Designing a minibinder against 7,8-dihydroneopterin aldolase

The binder covered a patch of 7,8-dihydroneopterin aldolase from Bacteroidota made up of helical surface, adjoining loops and nearby strand residues.

Target sequence: MHKVCVNGLEIFAFHGISEEEKKTGTTFILDIEIECNFTKAAYEDNLKYTIDYSQVCSIAEEQMKITSNVVEHVAQRIVNAIYQRFSDIKKVKIKIQKKNPPLNAKLFSVGVEIEQ

Starting binder, 93 residues: GPWVFTGYNPELAERFAEENARPLRRLARRALREARDGEERSVSEGDVTVSARINEEAGRAVLSARLPNPDPSDPRDLNLALVLPAEDRELLQ

Every structure and every effect on binding described here came from computation, not from experiment. Each step applied a set of swaps to the template, meaning the best design up to that point.

The first step put valine in place of Leu80 and phenylalanine in place of Leu82, for a predicted loss. Leu80 had hydrogen-bonded through its backbone to target Gln84, while Leu82 only grazed target Asn80. The variant could not be placed reliably, leaving the cause open.

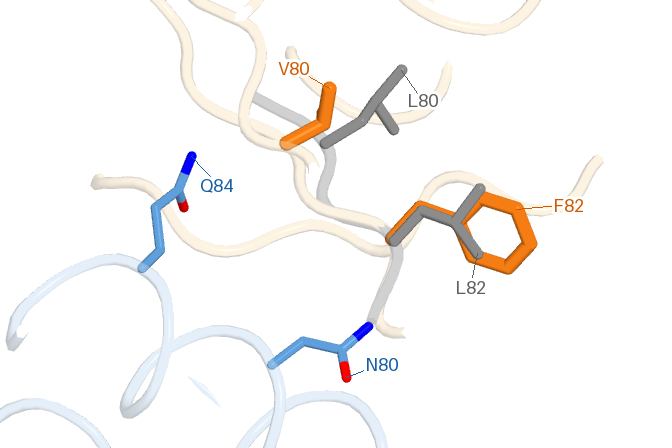
Valine at 80 and phenylalanine at 82 with target Asn80 and Gln84, showing old side chains in gray, new ones in orange and target residues in blue. The close-ups each come from a single predicted structure, whose polar contacts are dashed; the text goes by what most predictions agree on, which may be fewer bonds.

Asparagine in place of Val62 and tyrosine in place of Leu82 were predicted to be deleterious. Val62 had rested against target Tyr83, whose ring may suit a nonpolar neighbor better than an amide, but no dependable model of the complex emerged.

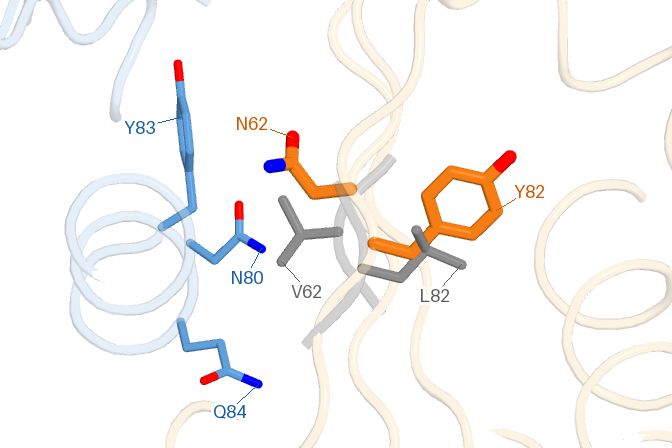
Asparagine at 62 and tyrosine at 82, with target Asn80, Tyr83 and Gln84.

Isoleucine in place of Val4 and lysine in place of Arg60 brought a predicted gain, and both entered the template. In the binder's opening loop, valine had reached only target Arg77, whereas the larger isoleucine also met target Gln76 and Asn80. Lysine kept the hydrogen bonds to target Tyr83 and the backbone of target Lys90, and binder Ala58 now touched that Lys90. Broader packing may have helped, though neither swap was tested alone.

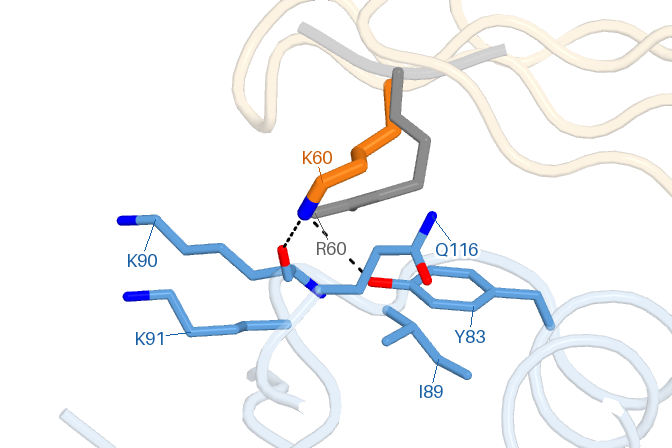
Lysine in place of Arg60, with target Tyr83, Lys90 and Gln116.

Arginine in place of Glu14, aspartate in place of Asn55 and glutamate in place of Leu82 gave a large predicted loss. Glu14 had no lasting contact, but Asn55 had hydrogen-bonded to the backbone of target Ile89. Aspartate lacks the amide's hydrogen donor, a possible cause, although the variant's position was too uncertain to tell.

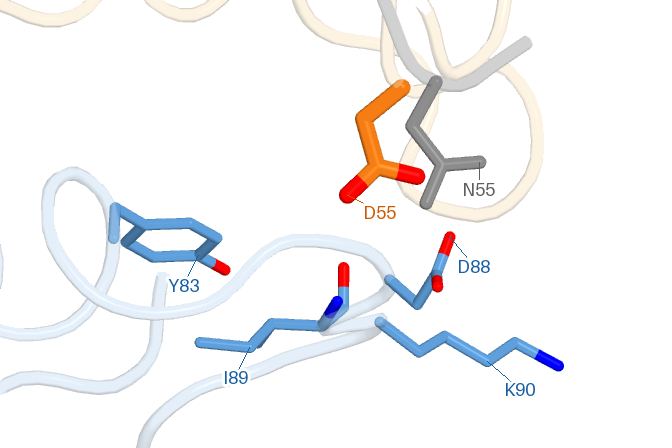
Aspartate in place of Asn55, overlaid on the template's pose, with target Asp88, Ile89 and Lys90.

Arginine in place of Lys60 and phenylalanine in place of Ser64 were predicted to be strongly deleterious, with no reliable placement. Ser64 had nestled against target Gln84 and hydrogen-bonded to it. Since the starting design accommodated arginine at 60, the bulky ring at 64 was the likelier problem.

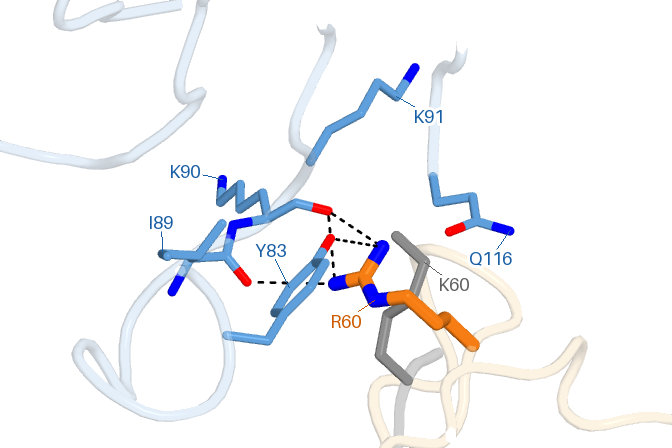
Arginine in place of Lys60, with target Tyr83, Lys90 and Gln116.

Leucine in place of Arg53 and serine in place of Leu82 produced a predicted loss. Arg53 had hydrogen-bonded to the backbone of target Tyr83, Gln84 and Phe86, at the end of a helix, where exposed carbonyls typically welcome a positive donor. Leucine kept only the packing against target Ser87, while serine still grazed target Asn80.

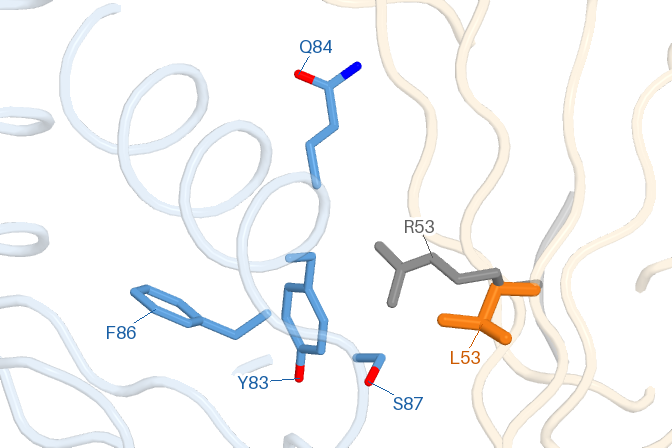
Leucine in place of Arg53, with target Tyr83, Gln84, Phe86 and Ser87.

With alanine in place of Gly7 and glycine in place of Arg53, the predicted loss was large. Position 7 still brushed target Ile66, but position 53 lost all steady contact, and binder Phe5 also left Ile66. Removing the arginine's bonds while making its strand more flexible may have loosened the wider interface.

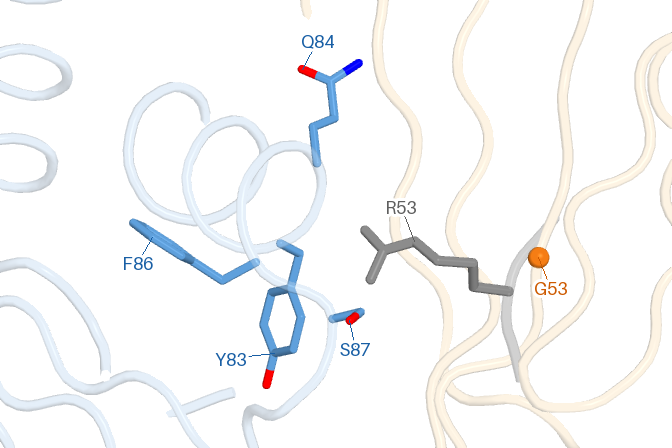
Glycine in place of Arg53, with target Tyr83, Gln84, Phe86 and Ser87.

Leucine in place of Asn55 and phenylalanine in place of Leu80 were predicted to be deleterious. Position 55 traded its hydrogen bond to target Ile89 for packing against target Tyr83, and position 80 kept its backbone bond. Binder Ile4 and Thr6 slipped off target Asn80, so the new contacts apparently did not repay those lost.

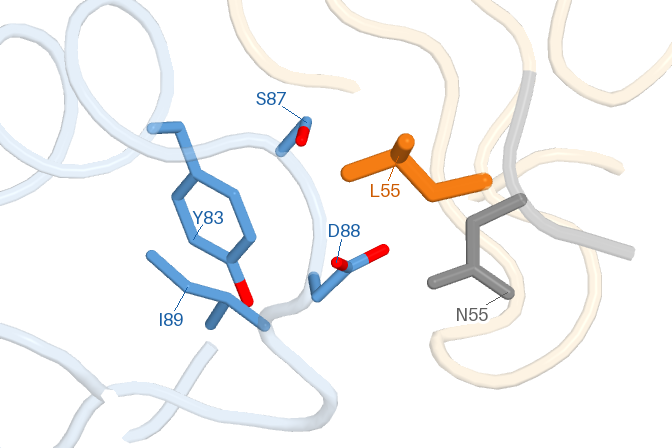
Leucine in place of Asn55, with target Tyr83, Ser87 and Ile89.

Asparagine in place of Ser64 and glutamine in place of Leu80 led to a predicted loss. Both positions gave up their hydrogen bonds to target Gln84. The glutamine instead reached target Asn80 and the backbone of target Ala81, but binder Ile4, Phe5 and Thr6 each lost a contact, suggesting that the opening loop had shifted.

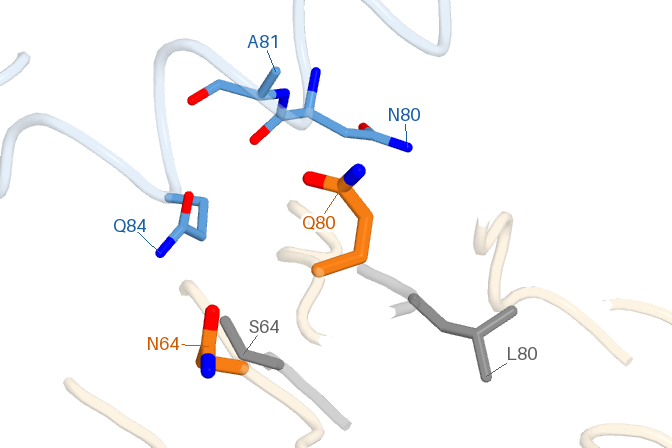
Asparagine at 64 and glutamine at 80, with target Asn80, Ala81 and Gln84.

Glutamate in place of Arg53, isoleucine in place of Lys60 and alanine in place of Val62 caused a large predicted loss and left the binding geometry unresolved. All three original residues had engaged target Tyr83. The swaps removed two positive donors and shrank a nonpolar contact, probably undoing that cluster.

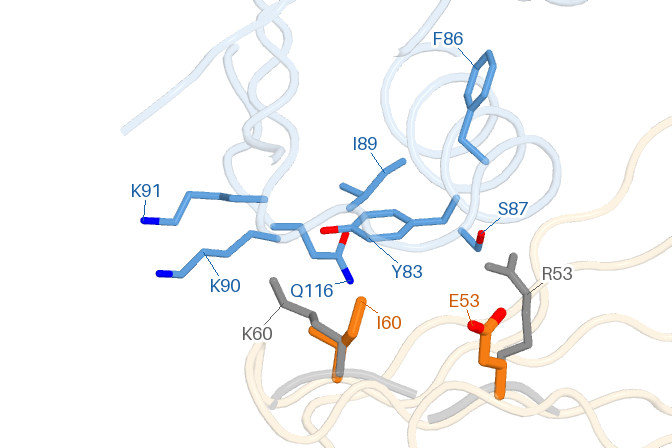
Glutamate at 53 and isoleucine at 60, overlaid on the template's pose, with target Tyr83, Phe86 and Lys90.

Isoleucine in place of Leu82 and glutamate in place of Leu91 were predicted to be beneficial, and both were carried forward. Position 82 still only grazed target Asn80, and position 91 had no steady contact before or after, so the contacts did not explain the gain.

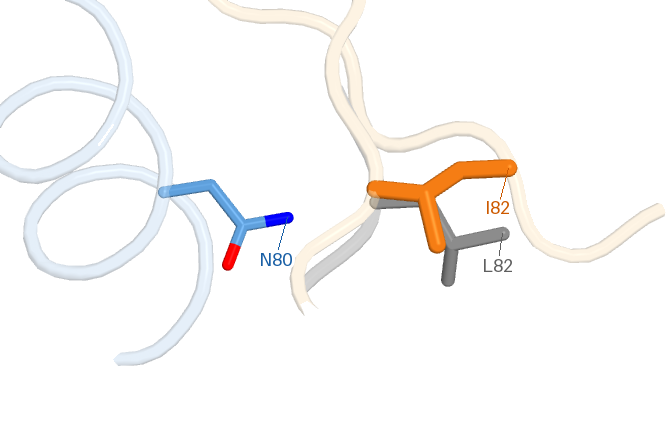
Isoleucine in place of Leu82, with target Asn80.

Tryptophan in place of Phe5 and isoleucine in place of Leu80 gave a large predicted loss. Tryptophan lay against target Ile66 and Arg77 as phenylalanine had, and the backbone bond from position 80 to target Gln84 survived. Nothing in these contacts accounted for the drop.

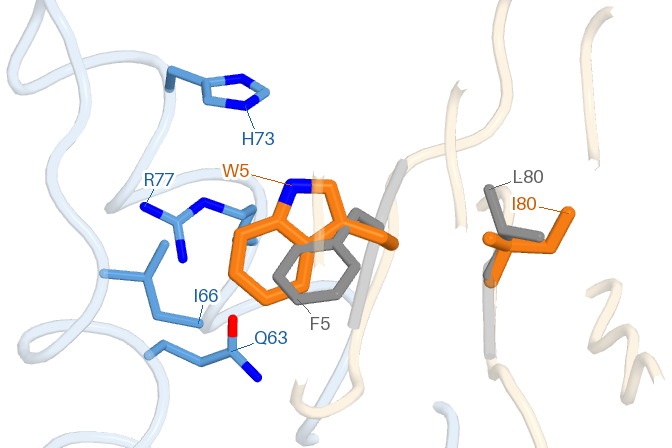
Tryptophan at 5 and isoleucine at 80, with target Gln63, Ile66 and Arg77.

Glutamine in place of Ser64 and asparagine in place of Val83 were predicted to be strongly deleterious. Val83 had packed against target Asn80, Tyr83 and Gln116. A polar group there, or extra length beside target Gln84, could have spoiled the fit, but there was no trustworthy model to check.

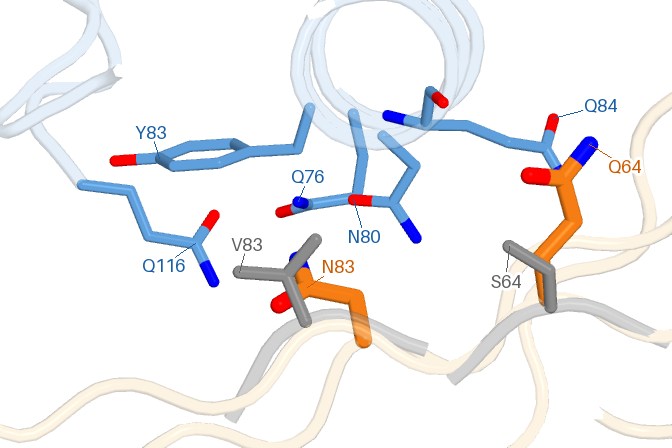
Glutamine at 64 and asparagine at 83, overlaid on the template's pose, with target Asn80, Tyr83, Gln84 and Gln116.

Aspartate in place of both Ile4 and Lys60 brought a large predicted loss, with no settled placement. A short carboxylate could probably supply neither the isoleucine's packing along the target helix nor the lysine's hydrogen bond to the backbone of target Lys90.

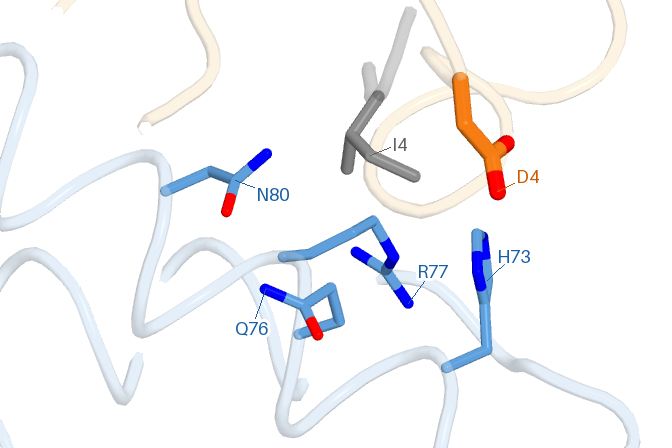
Aspartate in place of Ile4, overlaid on the template's pose, with target Gln76, Arg77 and Asn80.

Alanine in place of Pro10, glutamine in place of Arg53 and phenylalanine in place of Leu80 were predicted to be deleterious. Alanine scarcely reached target Ile66, where proline had packed, and glutamine made none of the arginine's bonds to the target backbone. Either could have mattered, while position 80 kept its backbone bond.

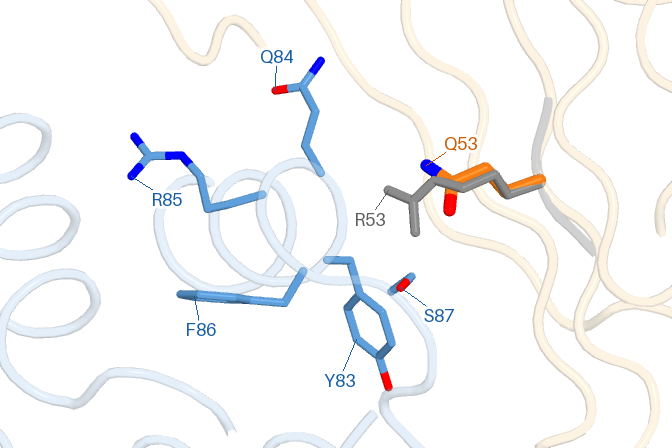
Glutamine in place of Arg53, with target Tyr83, Gln84, Phe86 and Ser87.

For tryptophan in place of Arg53 and tyrosine in place of Ser64, the predicted loss was large. Both original side chains had hydrogen-bonded to target Gln84. Two big rings may have crowded that spot, though the complex could not be modelled with confidence.

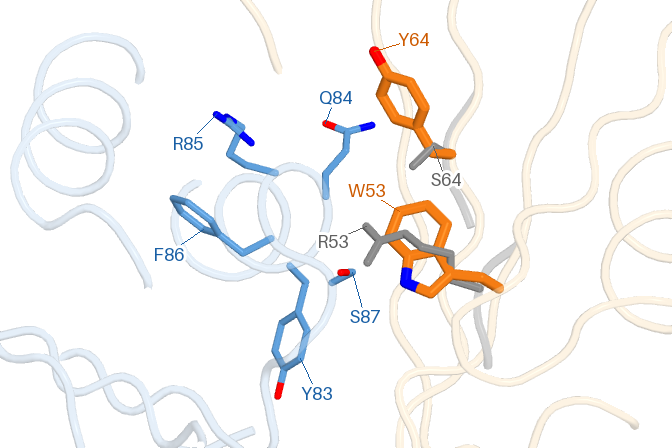
Tryptophan at 53 and tyrosine at 64, overlaid on the template's pose, with target Tyr83, Gln84 and Phe86.

Threonine in place of Ile4 and serine in place of Lys60 were predicted to be strongly deleterious, leaving the binder's position uncertain. Both new side chains were uncharged but short, suggesting that reach toward target Gln76, Asn80 or Lys90 mattered.

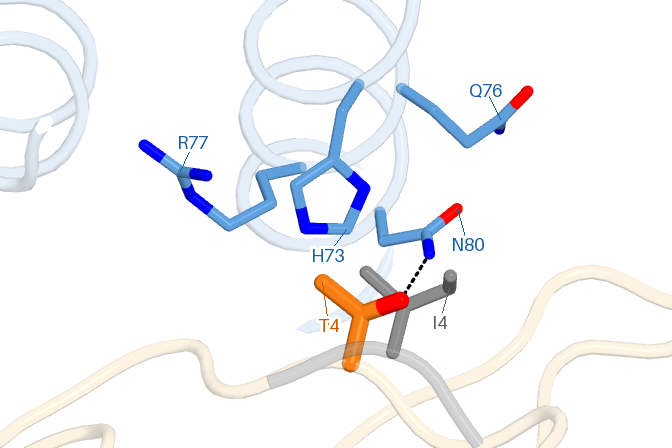
Threonine in place of Ile4, with target Gln76, Arg77 and Asn80.

Arginine in place of Asn79, aspartate in place of Glu90 and phenylalanine in place of Leu92 yielded a predicted gain and were kept. None of these positions had held a steady contact, and only the arginine now brushed the target, at Gln84. The backbone of binder Gly7 gained a hydrogen bond to target Gln63, so the benefit may have been indirect.

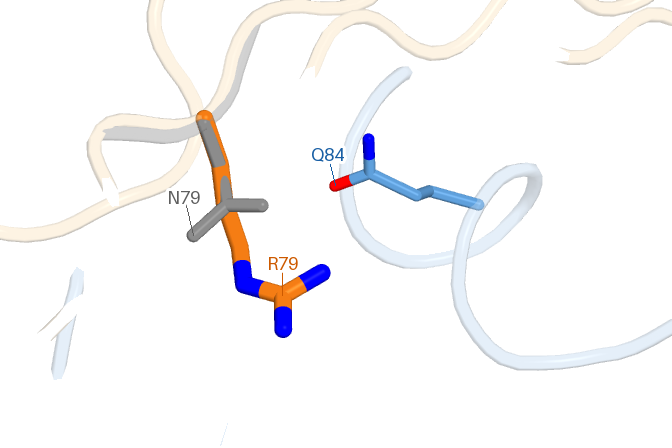
Arginine in place of Asn79, with target Gln84.

That design was the best overall, with a large predicted gain over the start and a confidently modelled interface. It carried Ile4, Lys60, Arg79, Ile82, Asp90, Glu91 and Phe92.

Final binder: GPWIFTGYNPELAERFAEENARPLRRLARRALREARDGEERSVSEGDVTVSARINEEAGKAVLSARLPNPDPSDPRDLRLAIVLPAEDRDEFQ

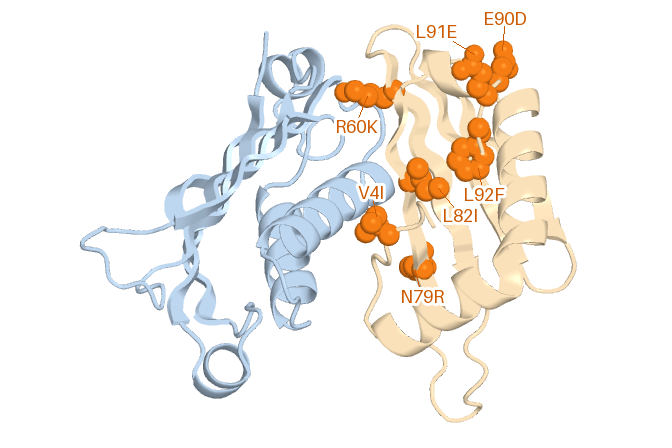
The final complex, with the target pale blue, the binder pale orange and side chains changed from the start as orange spheres.

Because swaps always came in groups, the preferences at single positions remained inferences. In and just after the binder's opening loop, the predictions favored nonpolar packing: Ile4 against target Gln76, Arg77 and Asn80, and Phe5 and Pro10 against target Ile66. Binder Thr6 and Gly7 added backbone bonds to target Gln63.

On the binder's strands, they favored long, positive donors at 53 and 60 to meet the target backbone, valines at 62 and 83 against target Tyr83, and a small serine at 64 beside target Gln84. They disfavored designs that replaced Arg53, Asn55 or Leu80, enlarged Phe5 or Ser64, shortened Lys60, or put polar side chains at 4, 62 or 83.